# Side chains at the interface: a minibinder for a ketoreductase domain

The surface this binder covers lies on the ketoreductase (KR) domain of 6-methylsalicylic acid synthase from Aspergillus terreus. It combines β-strands with neighboring helices and loops, and a 94-residue minibinder meets it mainly through its own first strand and first helix.

Target sequence: STYLITGGLGALGLEVAQFLVEKGARRLILVSRRALPPRREWADILADASSSLAPALETIQALEAQGATVHTLAVDISSPDAAPQLAVAIDSLSLPPVRGVVHAAGVLDSQLVLSATSDSVERVLAPKITGALVLGTVFPPKALDFFMLFSSCGQLLGFPGQASYASGNAFLDAFATSRRHQGDNAVAVQWTSWR

Starting binder sequence: GEHYVLIVEVYDPPDTVLEPAYTLWRWAAMLVFNFYADRVLSPKDFKKVKKLVEKELDEAAEKAIKEGRKNATVIVPVEDEKGDKFEFIFNLHQ

Predicted starting complex, target first:
Amino acid sequence: STYLITGGLGALGLEVAQFLVEKGARRLILVSRRALPPRREWADILADASSSLAPALETIQALEAQGATVHTLAVDISSPDAAPQLAVAIDSLSLPPVRGVVHAAGVLDSQLVLSATSDSVERVLAPKITGALVLGTVFPPKALDFFMLFSSCGQLLGFPGQASYASGNAFLDAFATSRRHQGDNAVAVQWTSWR
Amino acid sequence: GEHYVLIVEVYDPPDTVLEPAYTLWRWAAMLVFNFYADRVLSPKDFKKVKKLVEKELDEAAEKAIKEGRKNATVIVPVEDEKGDKFEFIFNLHQ
């Protein structure tokens, strides 16, 4: 089977990739807005300690060293044509069926919450909400063995854009509930941290 | 020292088979724990606490399944080498 992760080049997405391979996954699709550079450039990028791509490239290499095959798809999950684009892109990889999906796009971690602005929050809402709808279209009910959607932290602290962010998290909770009523093994994961 | 709390909430429908629900709960809990704790604990403390959290989650899931319960709670209090205190709270609601 194949497993798909949105927000796949982000910190949470990379953690999910590592976790799934540890649990025995061998074929991963990482979906992100940005395309990775060609493999011939990775050595130079990794030699630059300041590169923002280094965590993703290091993780992918480590997973491949463990015997996993990692595919990346550059698809803006919030775009108007995202569903057909994603479906075509997945099909072109000629992989075993996708049986698990983890939606990790649009998640603020605790450090990002502390520095959040209304603009930074709005930028994550589209991939969170629209991305879930796109995934629901691409993967109809009963196609998946699991569908995990991350609702992010921050309900305990005030920050710019918190109401909009909380509405996005509530949407994901309702989406997971709806899919469960349609027979899917879907869960929404809420988490909060504070000091 | 300082006091930190992590709370992970998973909601699962009442009609699901118990073992898959507890498996997804444990997966979600470990994913969030790894993501959060790796950033706030020393490598030594992270390794030790990770094993403890895994054990506590496994034991709670096993007990809940045996008892036919549709909810679970795990609370793991920890003090790191610096004297900072952490509470890791993992809830499954059905």

All structures and binding effects here come from computational prediction, not laboratory measurement. Each round edits the parent, meaning the best binder so far, and is compared with it.

## 1. E9N

Q: Binder E9, in the first strand, shares a backbone hydrogen bond with target Q190. Relative to the parent, is the E9N variant a tighter or a looser binder?

A: Neither; predicted affinity is about level, and the parent stays. N9 keeps the bond, which needs no particular side chain.

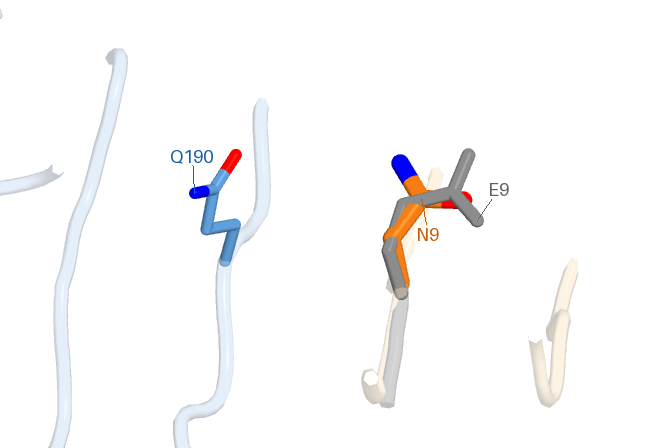
E9N beside target Q190, with the old side chain in gray, the new one in orange and the target in blue. Each close-up shows one of several predicted models, with close polar atoms joined by dashes; some don't hold up in repeat predictions, and the text doesn't count them.

## 2. V5T and D12M

Q: In the same strand, V5 pairs with the backbone of target W194 and rests against that residue, while binder D12 grazes target R180 and V187. With V5T and D12M, is binding tightened or loosened?

A: Seemingly neither, as modelled, so both edits are dropped. T5, shaped much like valine, preserves the W194 contacts, and M12 only brushes R180.

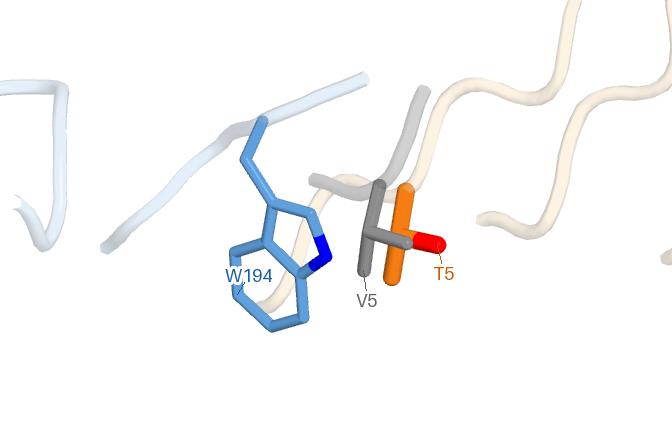
V5T beside target W194.

## 3. I7Q

Q: Strand residue I7 bonds backbone to backbone with target T192. What's the binding verdict on I7Q?

A: Unfavorable: weaker predicted binding, so I7 stays. Q7 retains the bond, but binder V32 and F35 lose contact with target F150 and W191, respectively. Isoleucine favors strands and may help seat the binder as a whole.

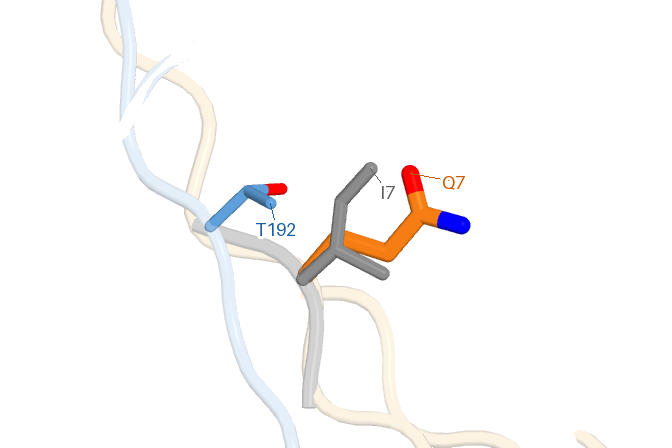
I7Q beside target T192.

## 4. P13W

Q: P13, in a binder loop, leans on target R180. Is binding better after P13W, or not?

A: Not better; the prediction is essentially unchanged, and P13 stays. W13 makes a backbone hydrogen bond with R180, and its large ring appears to add little.

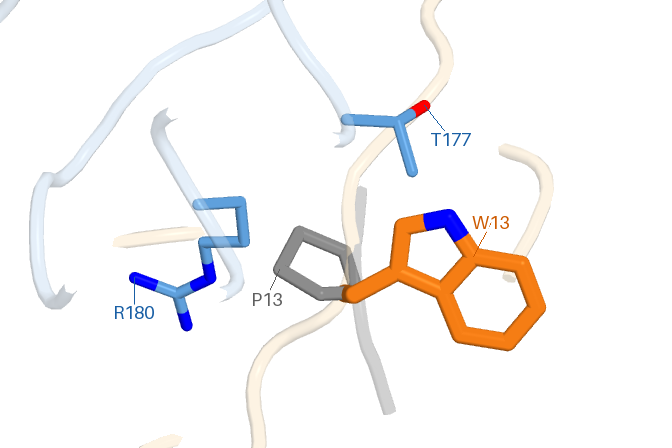
P13W with target T177 and R180.

## 5. L31V

Q: L31, in the binder's first helix, sits against target E15, V16, F19 and F150. Does L31V weaken the interaction?

A: No, the predicted interaction tightens, and this variant becomes the parent. V31 keeps V16, F19 and F150 but leaves E15. Nearby, binder M30 reaches target F19 and binder F35 reaches E15, although binder N34 loses its hydrogen bond to E15. Valine's shape may let the helix settle more comfortably on this hydrophobic patch.

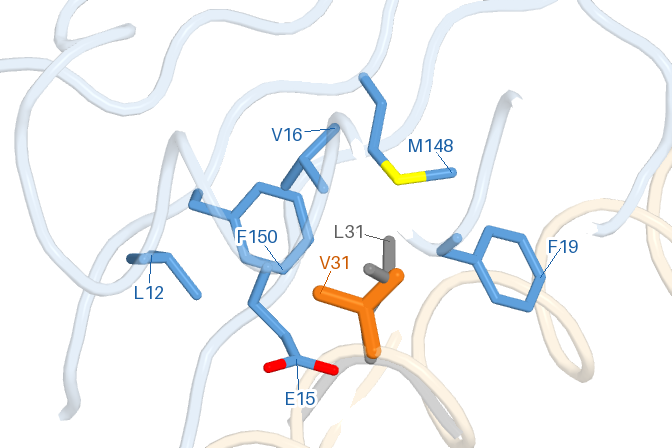
L31V among target L12, E15, V16, F19, M148 and F150.

## 6. E9N and D38K

Q: Binder E9 touches target Q190 and bonds to its backbone, while D38, in the first helix, has no steady target partner. Is this binder improved by E9N with D38K?

A: It appears so, slightly, in the prediction, and both edits carry forward. N9 keeps just the backbone bond, and K38 forms a salt bridge with target E15. Since E9N alone is neutral in round 1, the likelier cause is the switch from negative to positive charge near that glutamate.

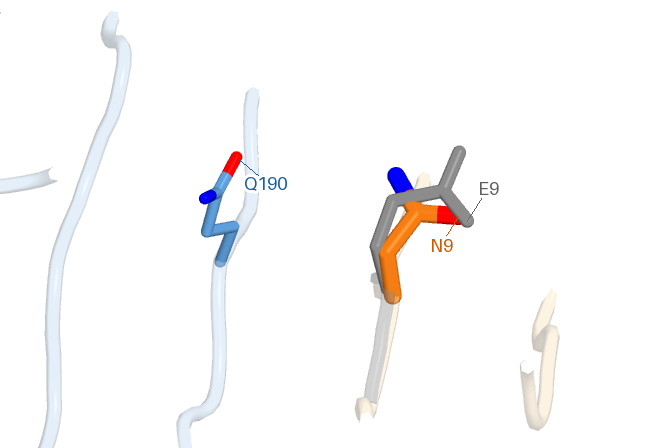
E9N beside target Q190.

## 7. V31M

Q: Binder V31 contacts target V16, F19 and F150. Is the V31M variant a tighter or a looser binder than the parent?

A: Neither; computed affinity is about the same, and V31 stays. The flexible methionine keeps these partners and also reaches target L20 and M148, so extra reach alone does not seem to pay.

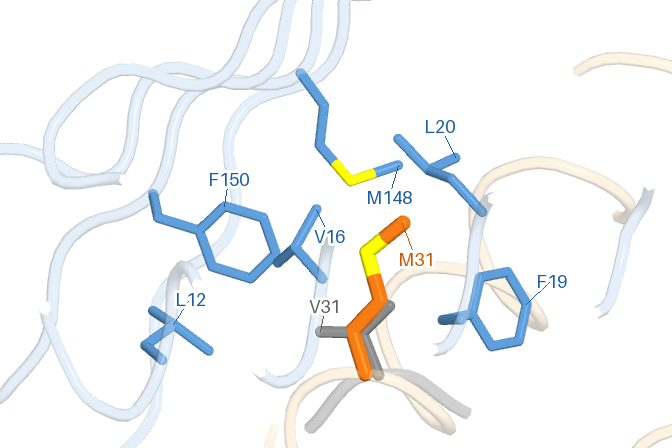
V31M among target L12, V16, F19, L20, M148 and F150.

## 8. F35G

Q: F35, in the first helix, nestles among target A11, L12, E15, D109 and W191. With F35G, is binding tightened or loosened?

A: Loosened, by the look of the model, and the edit is dropped. G35 scarcely reaches E15, and binder V31 and V32 both lose target F150. Glycine probably leaves a hydrophobic hollow empty and may also destabilize the helix.

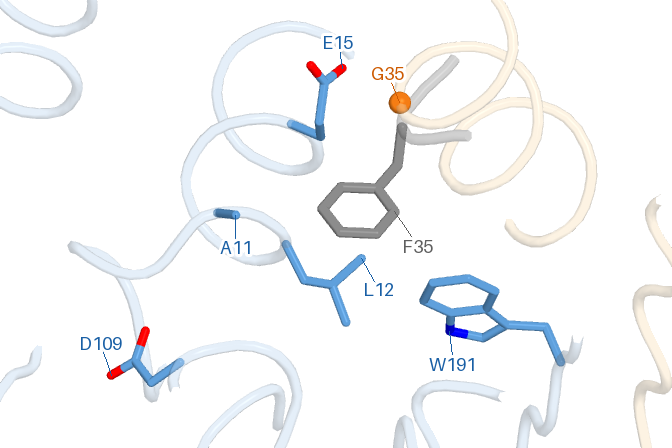
F35G among target A11, L12, E15, D109 and W191.

## 9. V10I

Q: Strand residue V10 lies against target V187 and V189. What's the binding verdict on V10I?

A: Indifferent: no real predicted change, so V10 stays. I10 touches the same valines, suggesting that an extra methyl group fits without helping.

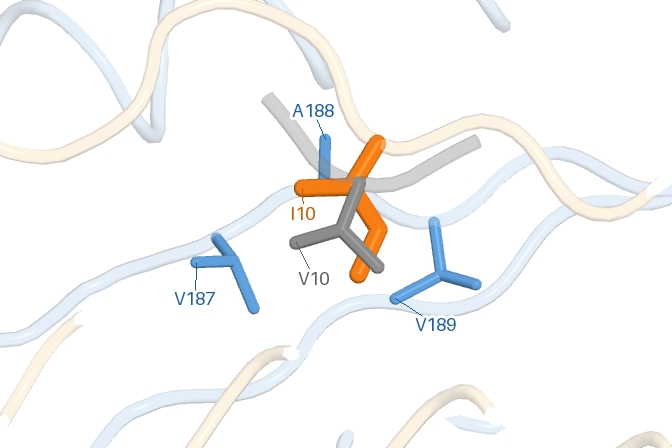
V10I with target V187, A188 and V189.

## 10. V32I

Q: Helix residue V32 meets target F150 and W191. Is binding better after V32I, or not?

A: Not better; modelled binding holds level, and the parent stands. I32 meets the same aromatic residues, which seem to accept either branched side chain.

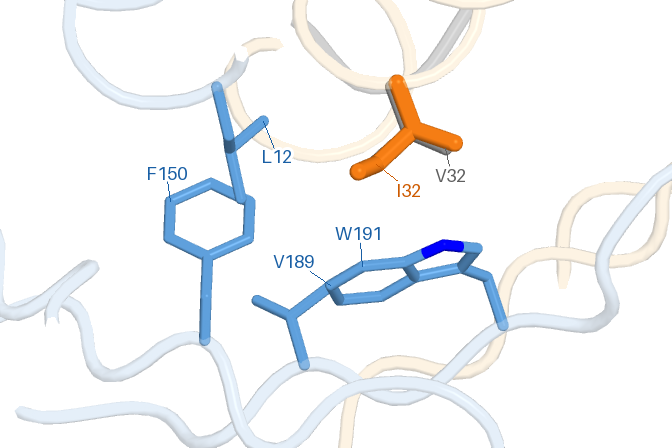
V32I with target L12, F150, V189 and W191.

## 11. F35K

Q: Binder F35 is surrounded by target A11, L12, E15, D109 and W191. Does F35K weaken the interaction?

A: Yes, it is predicted to, so F35 stays. K35 still touches A11, L12 and E15 and forms a salt bridge with D109, but loses W191. The new charge pair probably cannot repay the cost of putting lysine in a partly hydrophobic site.

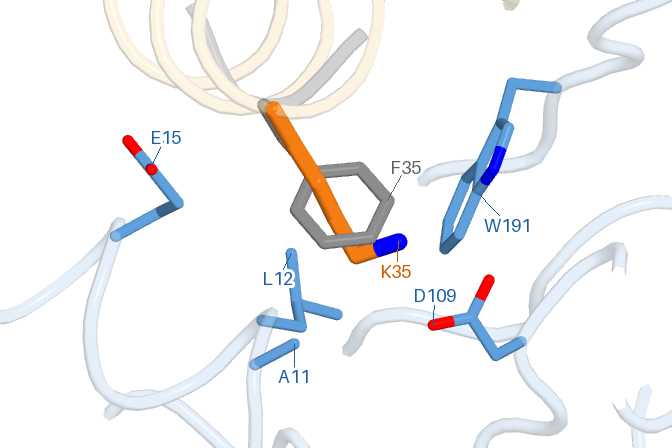
F35K among target A11, L12, E15, D109 and W191.

## 12. M30F

Q: Helix residue M30 rests on target F19. Is this binder improved by M30F?

A: It appears not; computed binding worsens, and M30 stays. F30 still touches F19, but binder V31 loses target F150, and binder K50 loses its salt bridge with target E22. The rigid ring may nudge the helices out of position where methionine can bend.

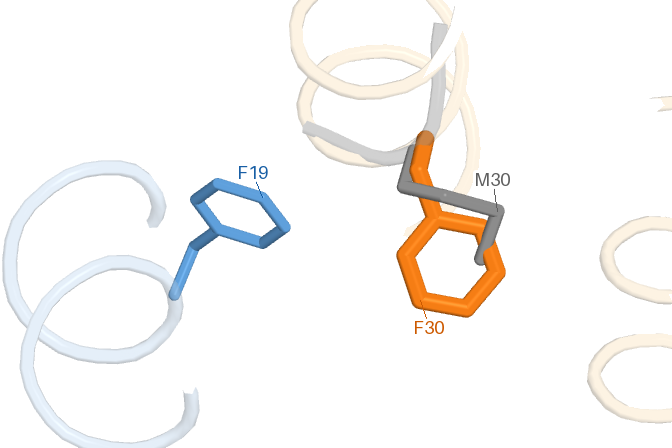
M30F beside target F19.

## 13. A28F

Q: Helix residue A28 touches target M148 and V189. Relative to the parent, does the A28F variant bind more tightly or more loosely?

A: Neither; expected affinity is similar, and A28 stays. F28 additionally reaches target L149, F150, V187 and A188, while binder Y11 loses its backbone bond to A188. Gains under the helix may be offset along the strand.

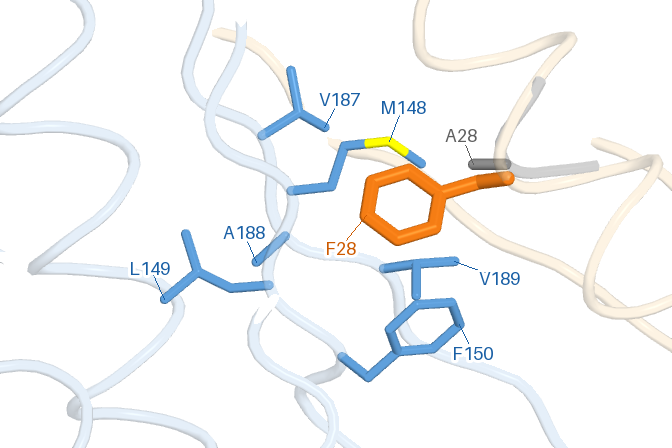
A28F among target M148, L149, F150, V187, A188 and V189.

## 14. P20I and N34S

Q: In the first helix, P20 skims target N185, and N34 contacts target E15. With P20I and N34S, is binding tightened or loosened?

A: Seemingly neither, by prediction, and the pair is set aside. I20 sits more fully against N185, and S34 still touches E15. Both positions may be tolerant, though opposing effects could cancel.

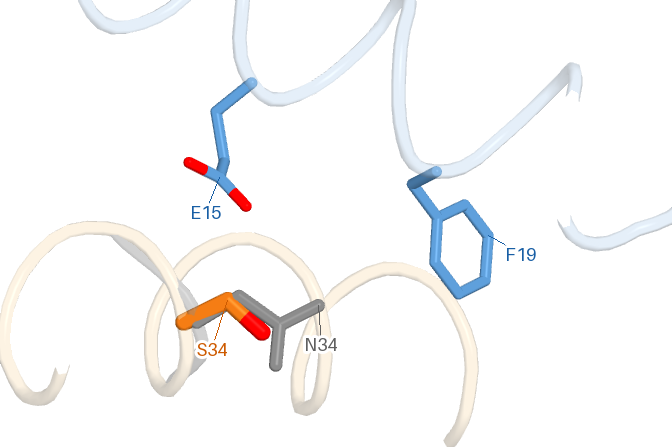
N34S with target E15 and F19.

## 15. V31I

Q: Binder V31 occupies the patch formed by target V16, F19 and F150. What's the binding verdict on V31I?

A: Favorable: slightly stronger predicted binding, making this the new parent. I31 has the same partners, so the contacts alone do not explain the gain. Isoleucine may fill the space a little better while keeping valine's branch near the backbone.

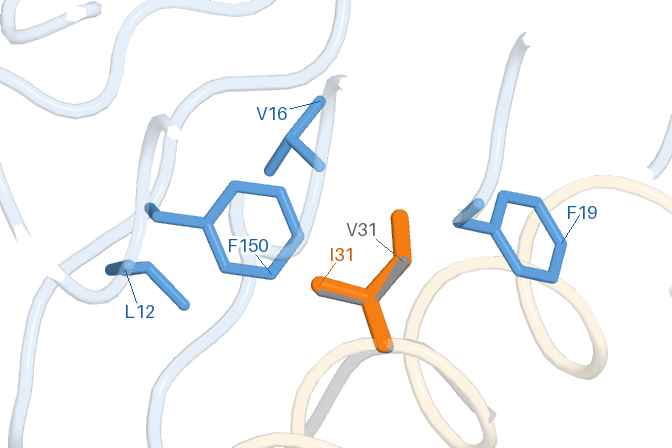
V31I with target L12, V16, F19 and F150.

## 16. P20T

Q: Binder P20 makes only glancing contact with target N185. Is binding better after P20T, or not?

A: Not better; it is about unchanged in the model, and P20 stays. T20 makes firmer contact with N185, but touching this polar loop residue seems to be worth little.

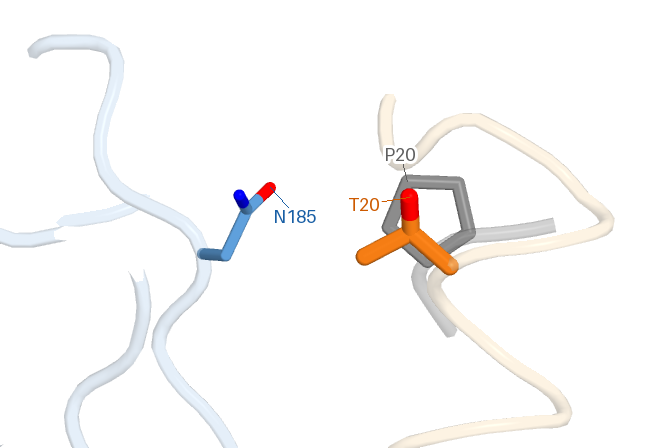
P20T beside target N185.

## 17. D12V

Q: In the current parent, strand residue D12 forms a salt bridge with target R180. Does D12V weaken the interaction?

A: No, the computed interaction is essentially unaffected, and the parent stands. V12 gives up the bridge and only grazes target V187. The bridge may contribute little, as is common where water competes for the charges.

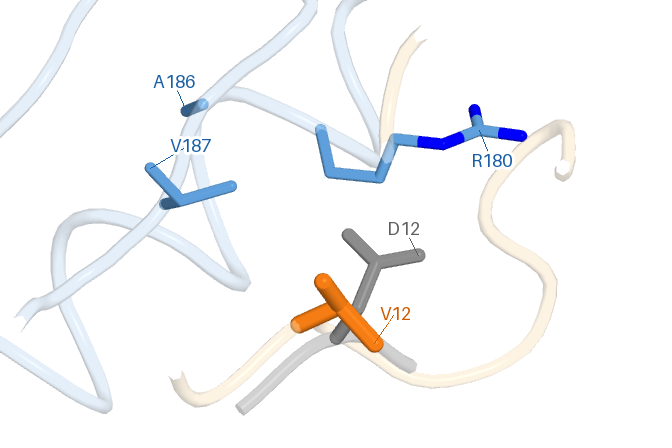
D12V with target R180, A186 and V187.

## 18. F35T

Q: Binder F35 now contacts target A11, L12, E15 and W191. Is this binder improved by F35T?

A: It appears not; predicted binding worsens, and the edit is dropped. T35 retains only E15. Threonine is probably too short and polar to cover the nonpolar part of the site.

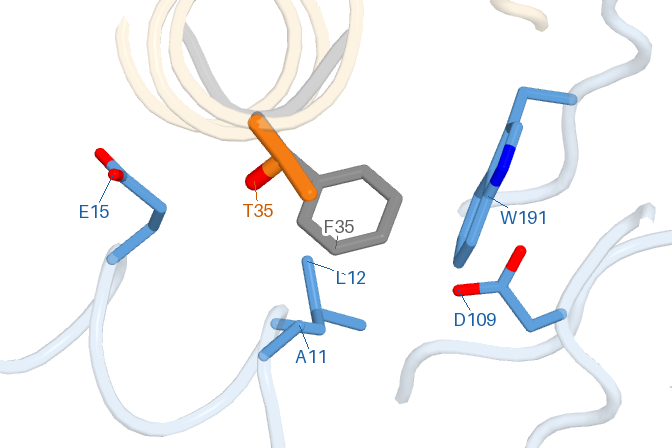
F35T among target A11, L12, E15, D109 and W191.

## 19. F35L

Q: Binder F35 again starts against target A11, L12, E15 and W191. Relative to the parent, is the F35L variant a tighter or a looser binder?

A: Neither; modelled affinity roughly matches, and F35 stays. L35 keeps all these partners. Set beside glycine, lysine and threonine, this suggests that the site needs hydrophobic bulk but not necessarily a ring.

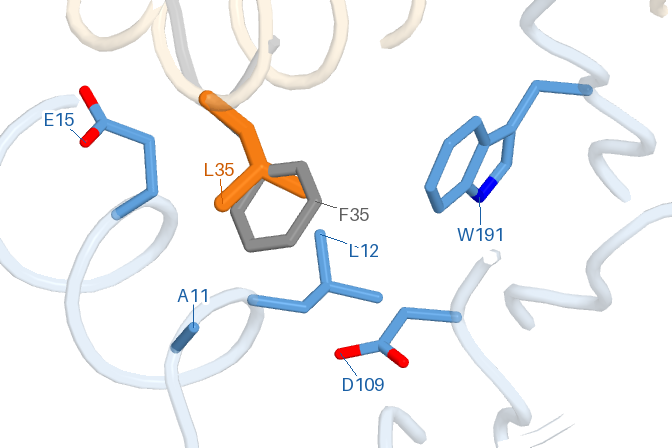
F35L among target A11, L12, E15, D109 and W191.

## The best design and what the target wants

The best variant in the series comes from round 15. It differs from the start by E9N, L31I and D38K, and its predicted binding is far better, with a confidently modelled interface.

Final binder sequence: GEHYVLIVNVYDPPDTVLEPAYTLWRWAAMIVFNFYAKRVLSPKDFKKVKKLVEKELDEAAEKAIKEGRKNATVIVPVEDEKGDKFEFIFNLHQ

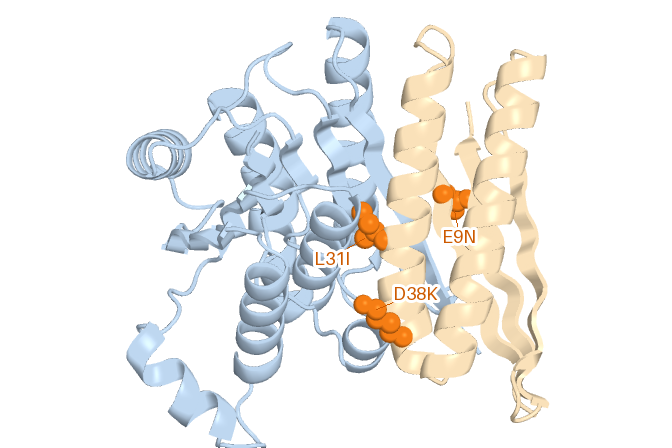
The whole final complex, with the target in pale blue, the binder in pale orange and the side chains that differ from the start as orange spheres.

The predictions favor a binder strand whose positions 5, 7 and 9 pair with the backbones of target W194, T192 and Q190. Isoleucine does better than glutamine at 7, while the edits tried at 5, 9, 10, 12 and 13 appear to matter little.

They also favor a helix that lays a hydrophobic face across the target. Position 31, against target V16, F19 and F150, does best with isoleucine, followed closely by valine and methionine, with leucine behind. Position 35 needs a large nonpolar side chain, phenylalanine or leucine, to reach target A11, L12 and W191. Lysine at 38, opposite target E15, probably adds a little, and positions 28 and 32 accept more bulk without benefit. The predictions argue against phenylalanine in place of the flexible methionine at 30, and against a tiny, short polar or positively charged residue at 35, even one that gains a salt bridge.